# Editing a minibinder against a RusA family crossover junction endodeoxyribonuclease

Target sequence: MTHRFTLPLCVILKRKTKKDVRLSVNLNTFRAMHHRTYTEAKIEYARVMREQLDKFDPLMGQMHIHYDYYAAMNNNPDLDNFVGAAKKYFQDAMVKSGFIEDDNVNFIVSNSEKYCGIDRKNPRIEVTIKELTA

Starting binder: SNLTEEERKAQLKKYYLQIFRLLMQLAMLPEGEMPEDLAQLAEVLKKVSGEVAKQANELVEKIKEVRAKGSEKESKELRSEFHNFFRSLIRGL

The predicted pose of the binder on its target:
């Protein structure tokens, strides 16, 4: 079975002022974020991802995670900036959902990532998980 | 007609997975959302053995304790308990 997931490139937080807060999934936004806002963003990201994660039984073994990045625009995007932040949110979401027990090296032993060009209509990161068997 | 042994095991696995996911949700959700998940859990627990239901309810009490006074370490330990519980149930099929 192939474990594939589609990761959003933003998180939307609902606010009392009725304007939603749109947080881009990138390291610049991540580093600027107040700790409470980051905690809130992780919870919302996990909530959004639950439908996809709950399609599969929990993974029990080690894995390799591959990230395919489809950029929103041709503005010389930095792969590490977007995929780096997405890893933090997605790994947290996998743990919170129970899809994996923890995101340390006992479970996630390697990653890879690739820039896949521009998709203006559907910017995203596509994840493929490969279970590692002996 | 009765379920085959394989169909019965598949149905039990479905219930065990629902219980596991509800426990994870209860541990993560804000306090104000617990009553709905607890009601869903109670319904699923009617579909499993009394022993499994008892164990699940003990974990619910731990959720309440960890939420009230818990640290991040206690939260991580609790999630590991849920995984151990689920693995134990699956091995018993």

Every structure and binding outcome here is computed, and none is measured.

## R to V at position 21, M to F at position 24

How does this candidate compare in affinity with the starting binder, our incumbent?

Result: It is predicted to fall far short. On binder helix 1, R21 forms a salt bridge with target D54 and hydrogen-bonds to the target backbone, while M24 rests against target S97 and G98. Valine cannot make those polar bonds, and phenylalanine may be too bulky, but no reliable pose emerges to test either idea.

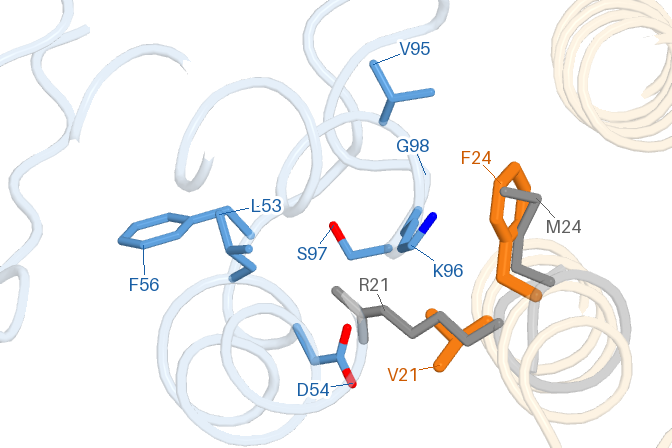
Binder positions 21 (R to V) and 24 (M to F), old side chains gray and new orange, with target residues including D54, S97 and G98 in blue. The close-ups each come from a single predicted structure, whose polar contacts are dashed; the text goes by what most predictions agree on, which may be fewer bonds.

## R to E at position 21, F to W at position 86

How do these edits affect the binder?

Result: It probably underperforms the incumbent by far. Binder E21 loses arginine's contacts, plausibly repelled by target D54. On helix 4, W86 hydrogen-bonds to the backbone of target P58 but leaves M60, and the binder shifts.

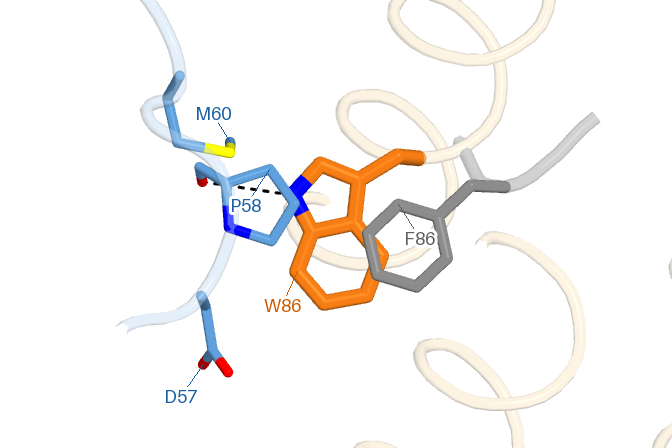
F to W at position 86, beside target D57, P58 and M60.

## D to H at position 37, R to M at position 87

Where does this candidate stand against the incumbent?

Result: Ahead in predicted binding, so both edits carry forward. On binder helix 2, H37 grazes target R50. On helix 4, M87 gives up arginine's contacts with target M60 and E101. The binder repositions: its K14 replaces K13 in pairing with target D57, and its L17 gains target D57 and M60. This new seating may explain the gain, though neither edit earns credit alone.

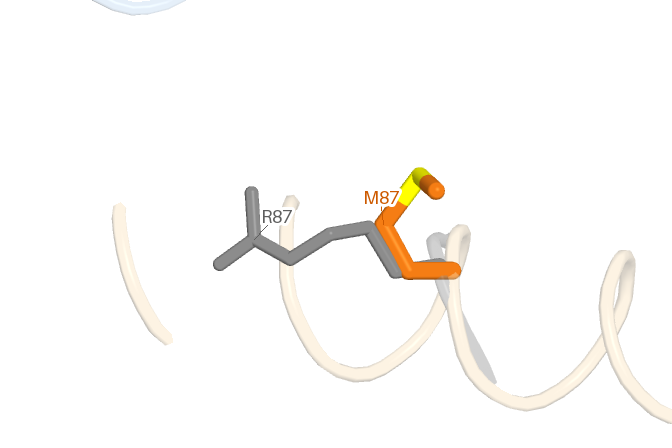
R to M at position 87, with the old binder overlaid on the new pose.

## L to V at position 17, F to K at position 20

Does this candidate bind less or more avidly than the incumbent?

Result: Far less avidly, by prediction. On binder helix 1, L17 and F20 both cover target P58 and M60. Shortening one and charging the other probably spoils this nonpolar patch, and no dependable pose is found.

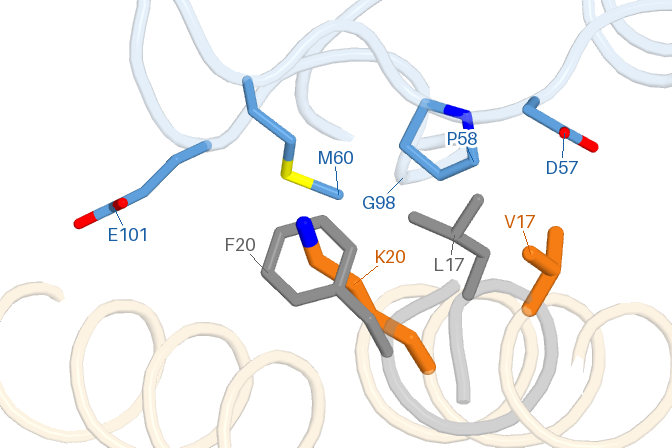
L to V at position 17 and F to K at position 20, near target P58 and M60.

## M to D at position 28, R to D at position 79

Do these edits undermine what the incumbent does well?

Result: Yes, modelled binding suffers badly. In the incumbent, M28 lies against target K96, while R79 on helix 4 bonds to the backbone of target E101 and pairs with D102. Aspartate at 79 would likely repel that acidic loop, although the candidate's placement is uncertain.

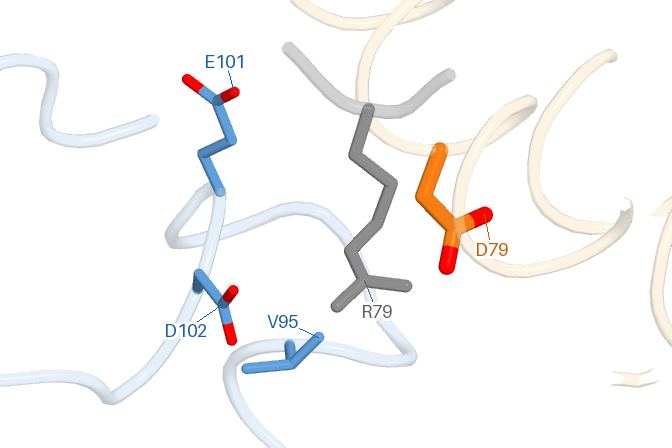
R to D at position 79, with target V95, E101 and D102.

## K to R at position 76, R to A at position 79

How does this candidate's affinity compare with the incumbent's?

Result: Its computed affinity falls well short. Binder A79 cannot hold target E101 and D102, and position 76 trades a faint touch on target D102 for one on I43. The binder moves and helix 1 sheds contacts too, suggesting that R79 helps anchor the whole pose.

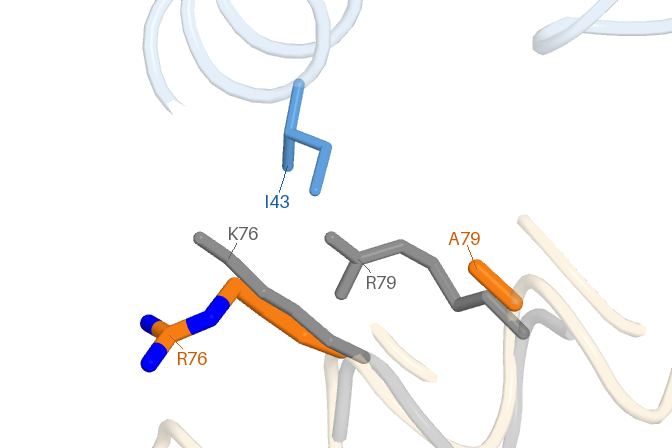
K to R at position 76 and R to A at position 79, with target I43 and the old binder overlaid on the new pose.

## F to Y at position 20, M to L at position 24

What does this pair do to binding?

Result: The candidate is expected to underperform the incumbent heavily. Binder Y20 meets target G98 instead of P58, M60 and E101. Binder L24 only skims the target, whereas methionine nestles against its V95, G98 and E101. An added hydroxyl or a branched chain may disturb a close fit.

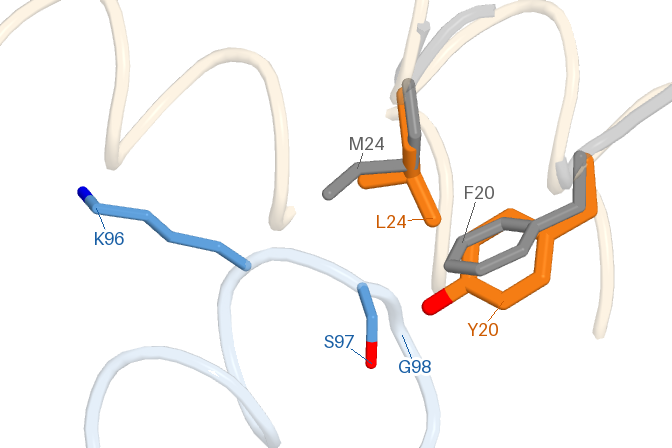
F to Y at position 20 and M to L at position 24, near target K96, S97 and G98, with the old binder overlaid on the new pose.

## A to L at position 27

Where does this edit place the candidate?

Result: Ahead of the incumbent in predicted binding, and the edit is kept. Neither residue at this helix 1 position holds a lasting contact with the target, so contacts do not explain the gain.

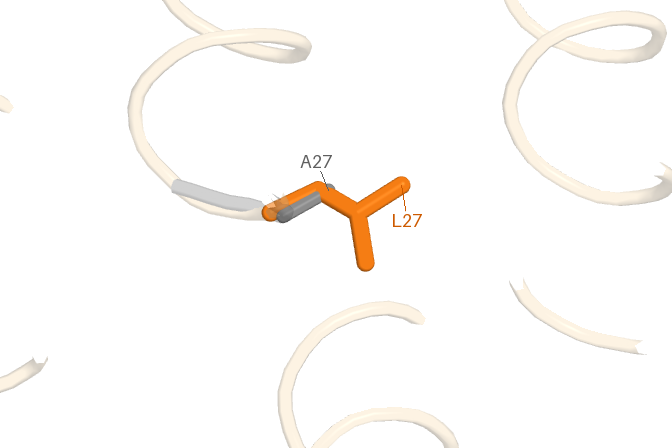
A to L at binder position 27.

## L to Q at position 17, H to F at position 37

Is binding less or more avid with these edits?

Result: About equally avid, as modelled, and the incumbent stays. Binder Q17 keeps target D57 and P58 but loses M60, while F37 brushes target R50 as histidine does. Glutamine may be long enough to supply much of leucine's packing.

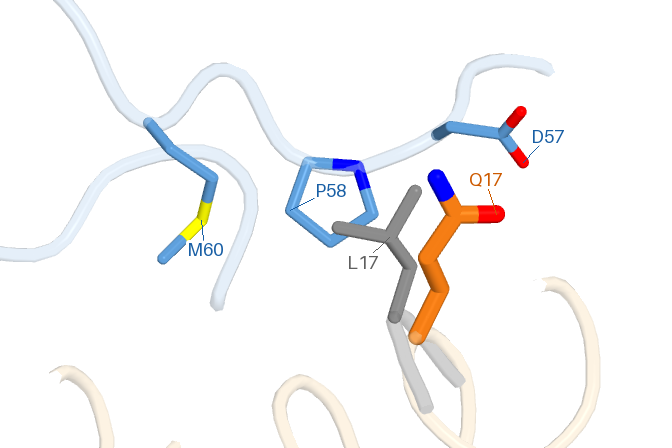
L to Q at position 17, beside target D57, P58 and M60.

## F to H at position 20, S to R at position 80

Does this pair undermine the incumbent's strengths?

Result: Yes, predicted binding drops sharply. Binder H20 retains target M60 but loses P58 and E101. On helix 4, R80 merely grazes target E101, losing the backbone hydrogen bond present with serine. Either the smaller, more polar ring or the bulky arginine could be responsible.

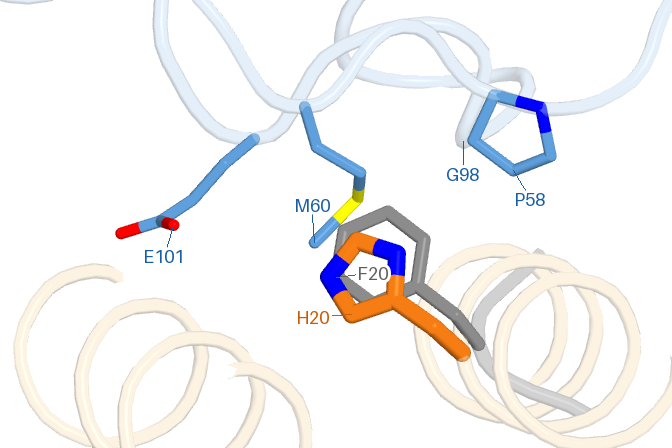
F to H at position 20, among target P58, M60, G98 and E101.

## F to N at position 20, R to L at position 79

How does this candidate measure up in affinity?

Result: It is predicted to fall far below the incumbent, with no trustworthy pose. Asparagine lacks the ring that covers target P58 and M60, and leucine lacks the charge that attracts target D102, so both contacting helices probably lose their grip.

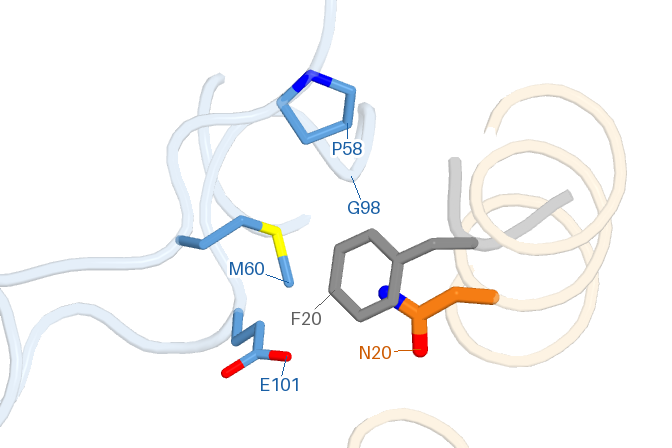
F to N at position 20, with target P58, M60 and E101.

## K to R at position 14, F to M at position 20

What effect do these edits have?

Result: The candidate probably trails the incumbent by a wide margin. Binder R14 keeps the positive charge yet loses the salt bridge to target D57. Binder M20 touches target P58 and G98 but leaves M60 and E101, hinting that nonpolar character alone cannot replace the flat ring.

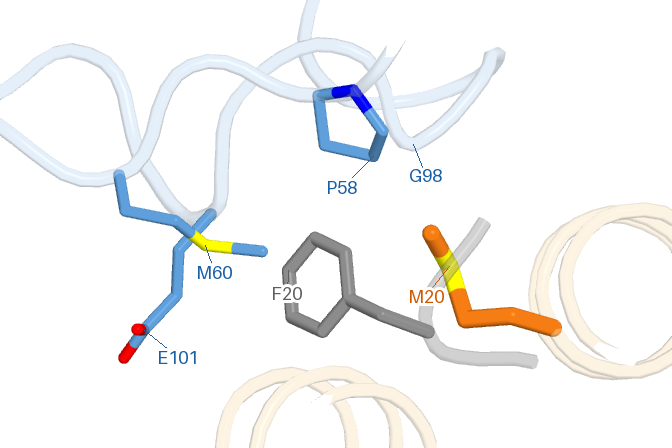
F to M at position 20, near target P58, M60 and G98.

## M to V at position 28

Where does this candidate rank against the incumbent?

Result: Far behind in computed binding. Binder V28 still meets target K96, but the pose changes, pulling binder K14 and L17 off target D57, and L17 off target M60 as well. Methionine's reach may let helix 1 touch the target here without dislodging its other contacts.

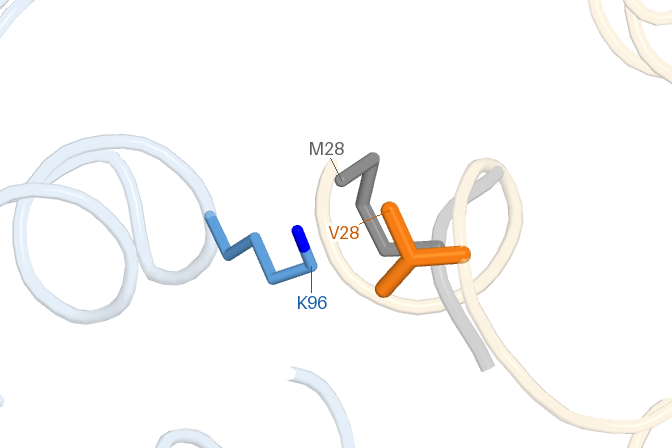
M to V at position 28, beside target K96, with the old binder overlaid on the new pose.

## R to V at position 21, S to F at position 80

Does this candidate hold the target less or more avidly?

Result: Much less avidly than the incumbent, by prediction. Binder R21 lies along target D54, P58 and G98 and bonds to the backbone of F56. Valine lacks that reach, and binder F80 may crowd target E101, though no convincing pose is available to check.

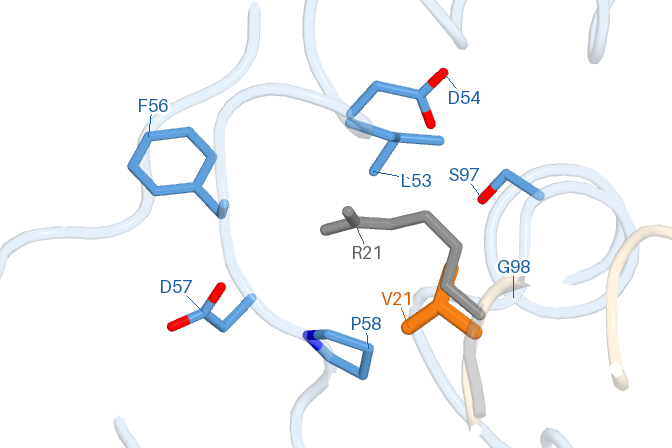
R to V at position 21, near target D54, F56 and P58, with the candidate overlaid on the earlier pose.

## Q to T at position 25, S to E at position 80

Do these edits erode what the incumbent achieves?

Result: Yes, modelled binding weakens. On binder helix 1, T25 touches target S97 but loses glutamine's hydrogen bonds to target D54 and the S97 backbone, perhaps for want of length. Binder E80 preserves the backbone hydrogen bond with target E101, but may bring like charges together.

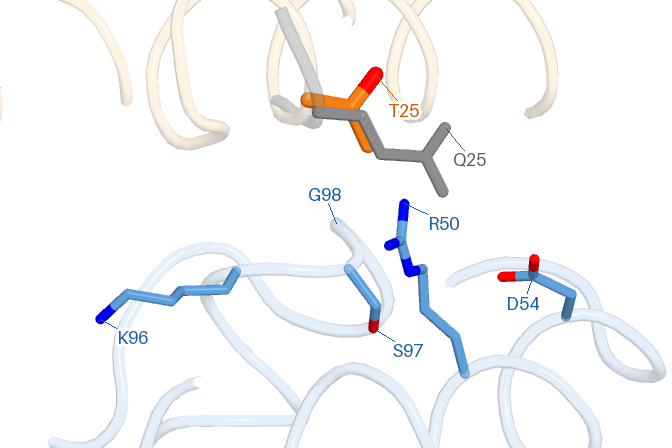
Q to T at position 25, with target D54, K96 and S97.

## L to K at position 38, F to T at position 86

How does this candidate compare with the incumbent in affinity?

Result: It is predicted to outperform it, and both edits are kept. Position 38 on binder helix 2 makes no stable target contact before or after, and T86 still meets target M60. Binder F20, H83 and M87 gain target I100, F107 and M60, respectively. A smaller residue at 86 may let its neighbours settle closer, but the two edits are not tested separately.

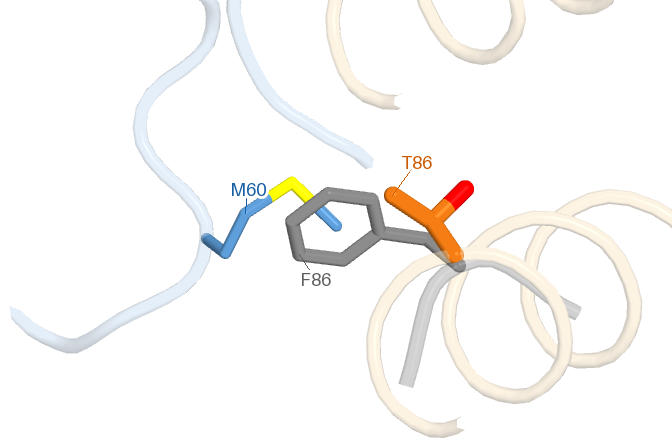
F to T at position 86, beside target M60.

## The overall best and what this target wants

The best design carries L27, H37, K38, T86 and M87, and is predicted to bind far better than the start, with a confidently modelled interface.

Its sequence: SNLTEEERKAQLKKYYLQIFRLLMQLLMLPEGEMPEHKAQLAEVLKKVSGEVAKQANELVEKIKEVRAKGSEKESKELRSEFHNFTMSLIRGL

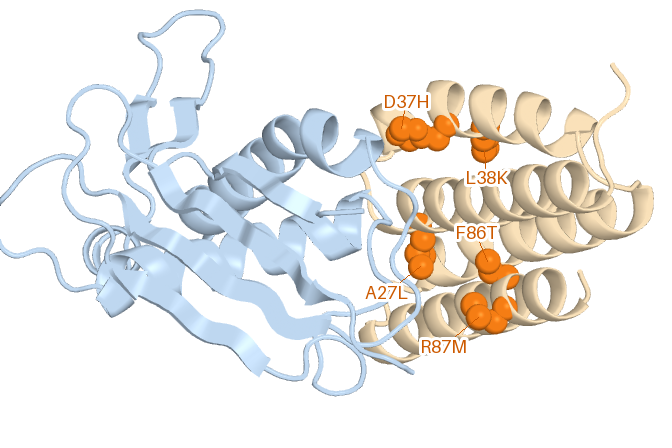
The final complex, target pale blue and binder pale orange, with side chains that differ from the start as orange spheres.

Binder helices 1 and 4 carry most of the interface. On helix 1, the predictions favor phenylalanine at 20 over target P58, M60 and I100, with flexible methionines at 24 and 28 against target V95 and K96. Position 17 appears to accept leucine or glutamine.

Around this core, they favor positive side chains facing the target's acids: binder K14 with target D57, binder R21 with target D54, and binder R79 with target D102. Binder Q25, S80 and H83 add hydrogen bonds, and threonine suffices at 86.

The predictions argue against replacing binder F20, shortening M28 to valine, removing the arginines at 21 and 79, or putting bulky or acidic residues at 80. Of these warnings, only the one at 28 rests on an isolated edit; the others are inferred from pairs.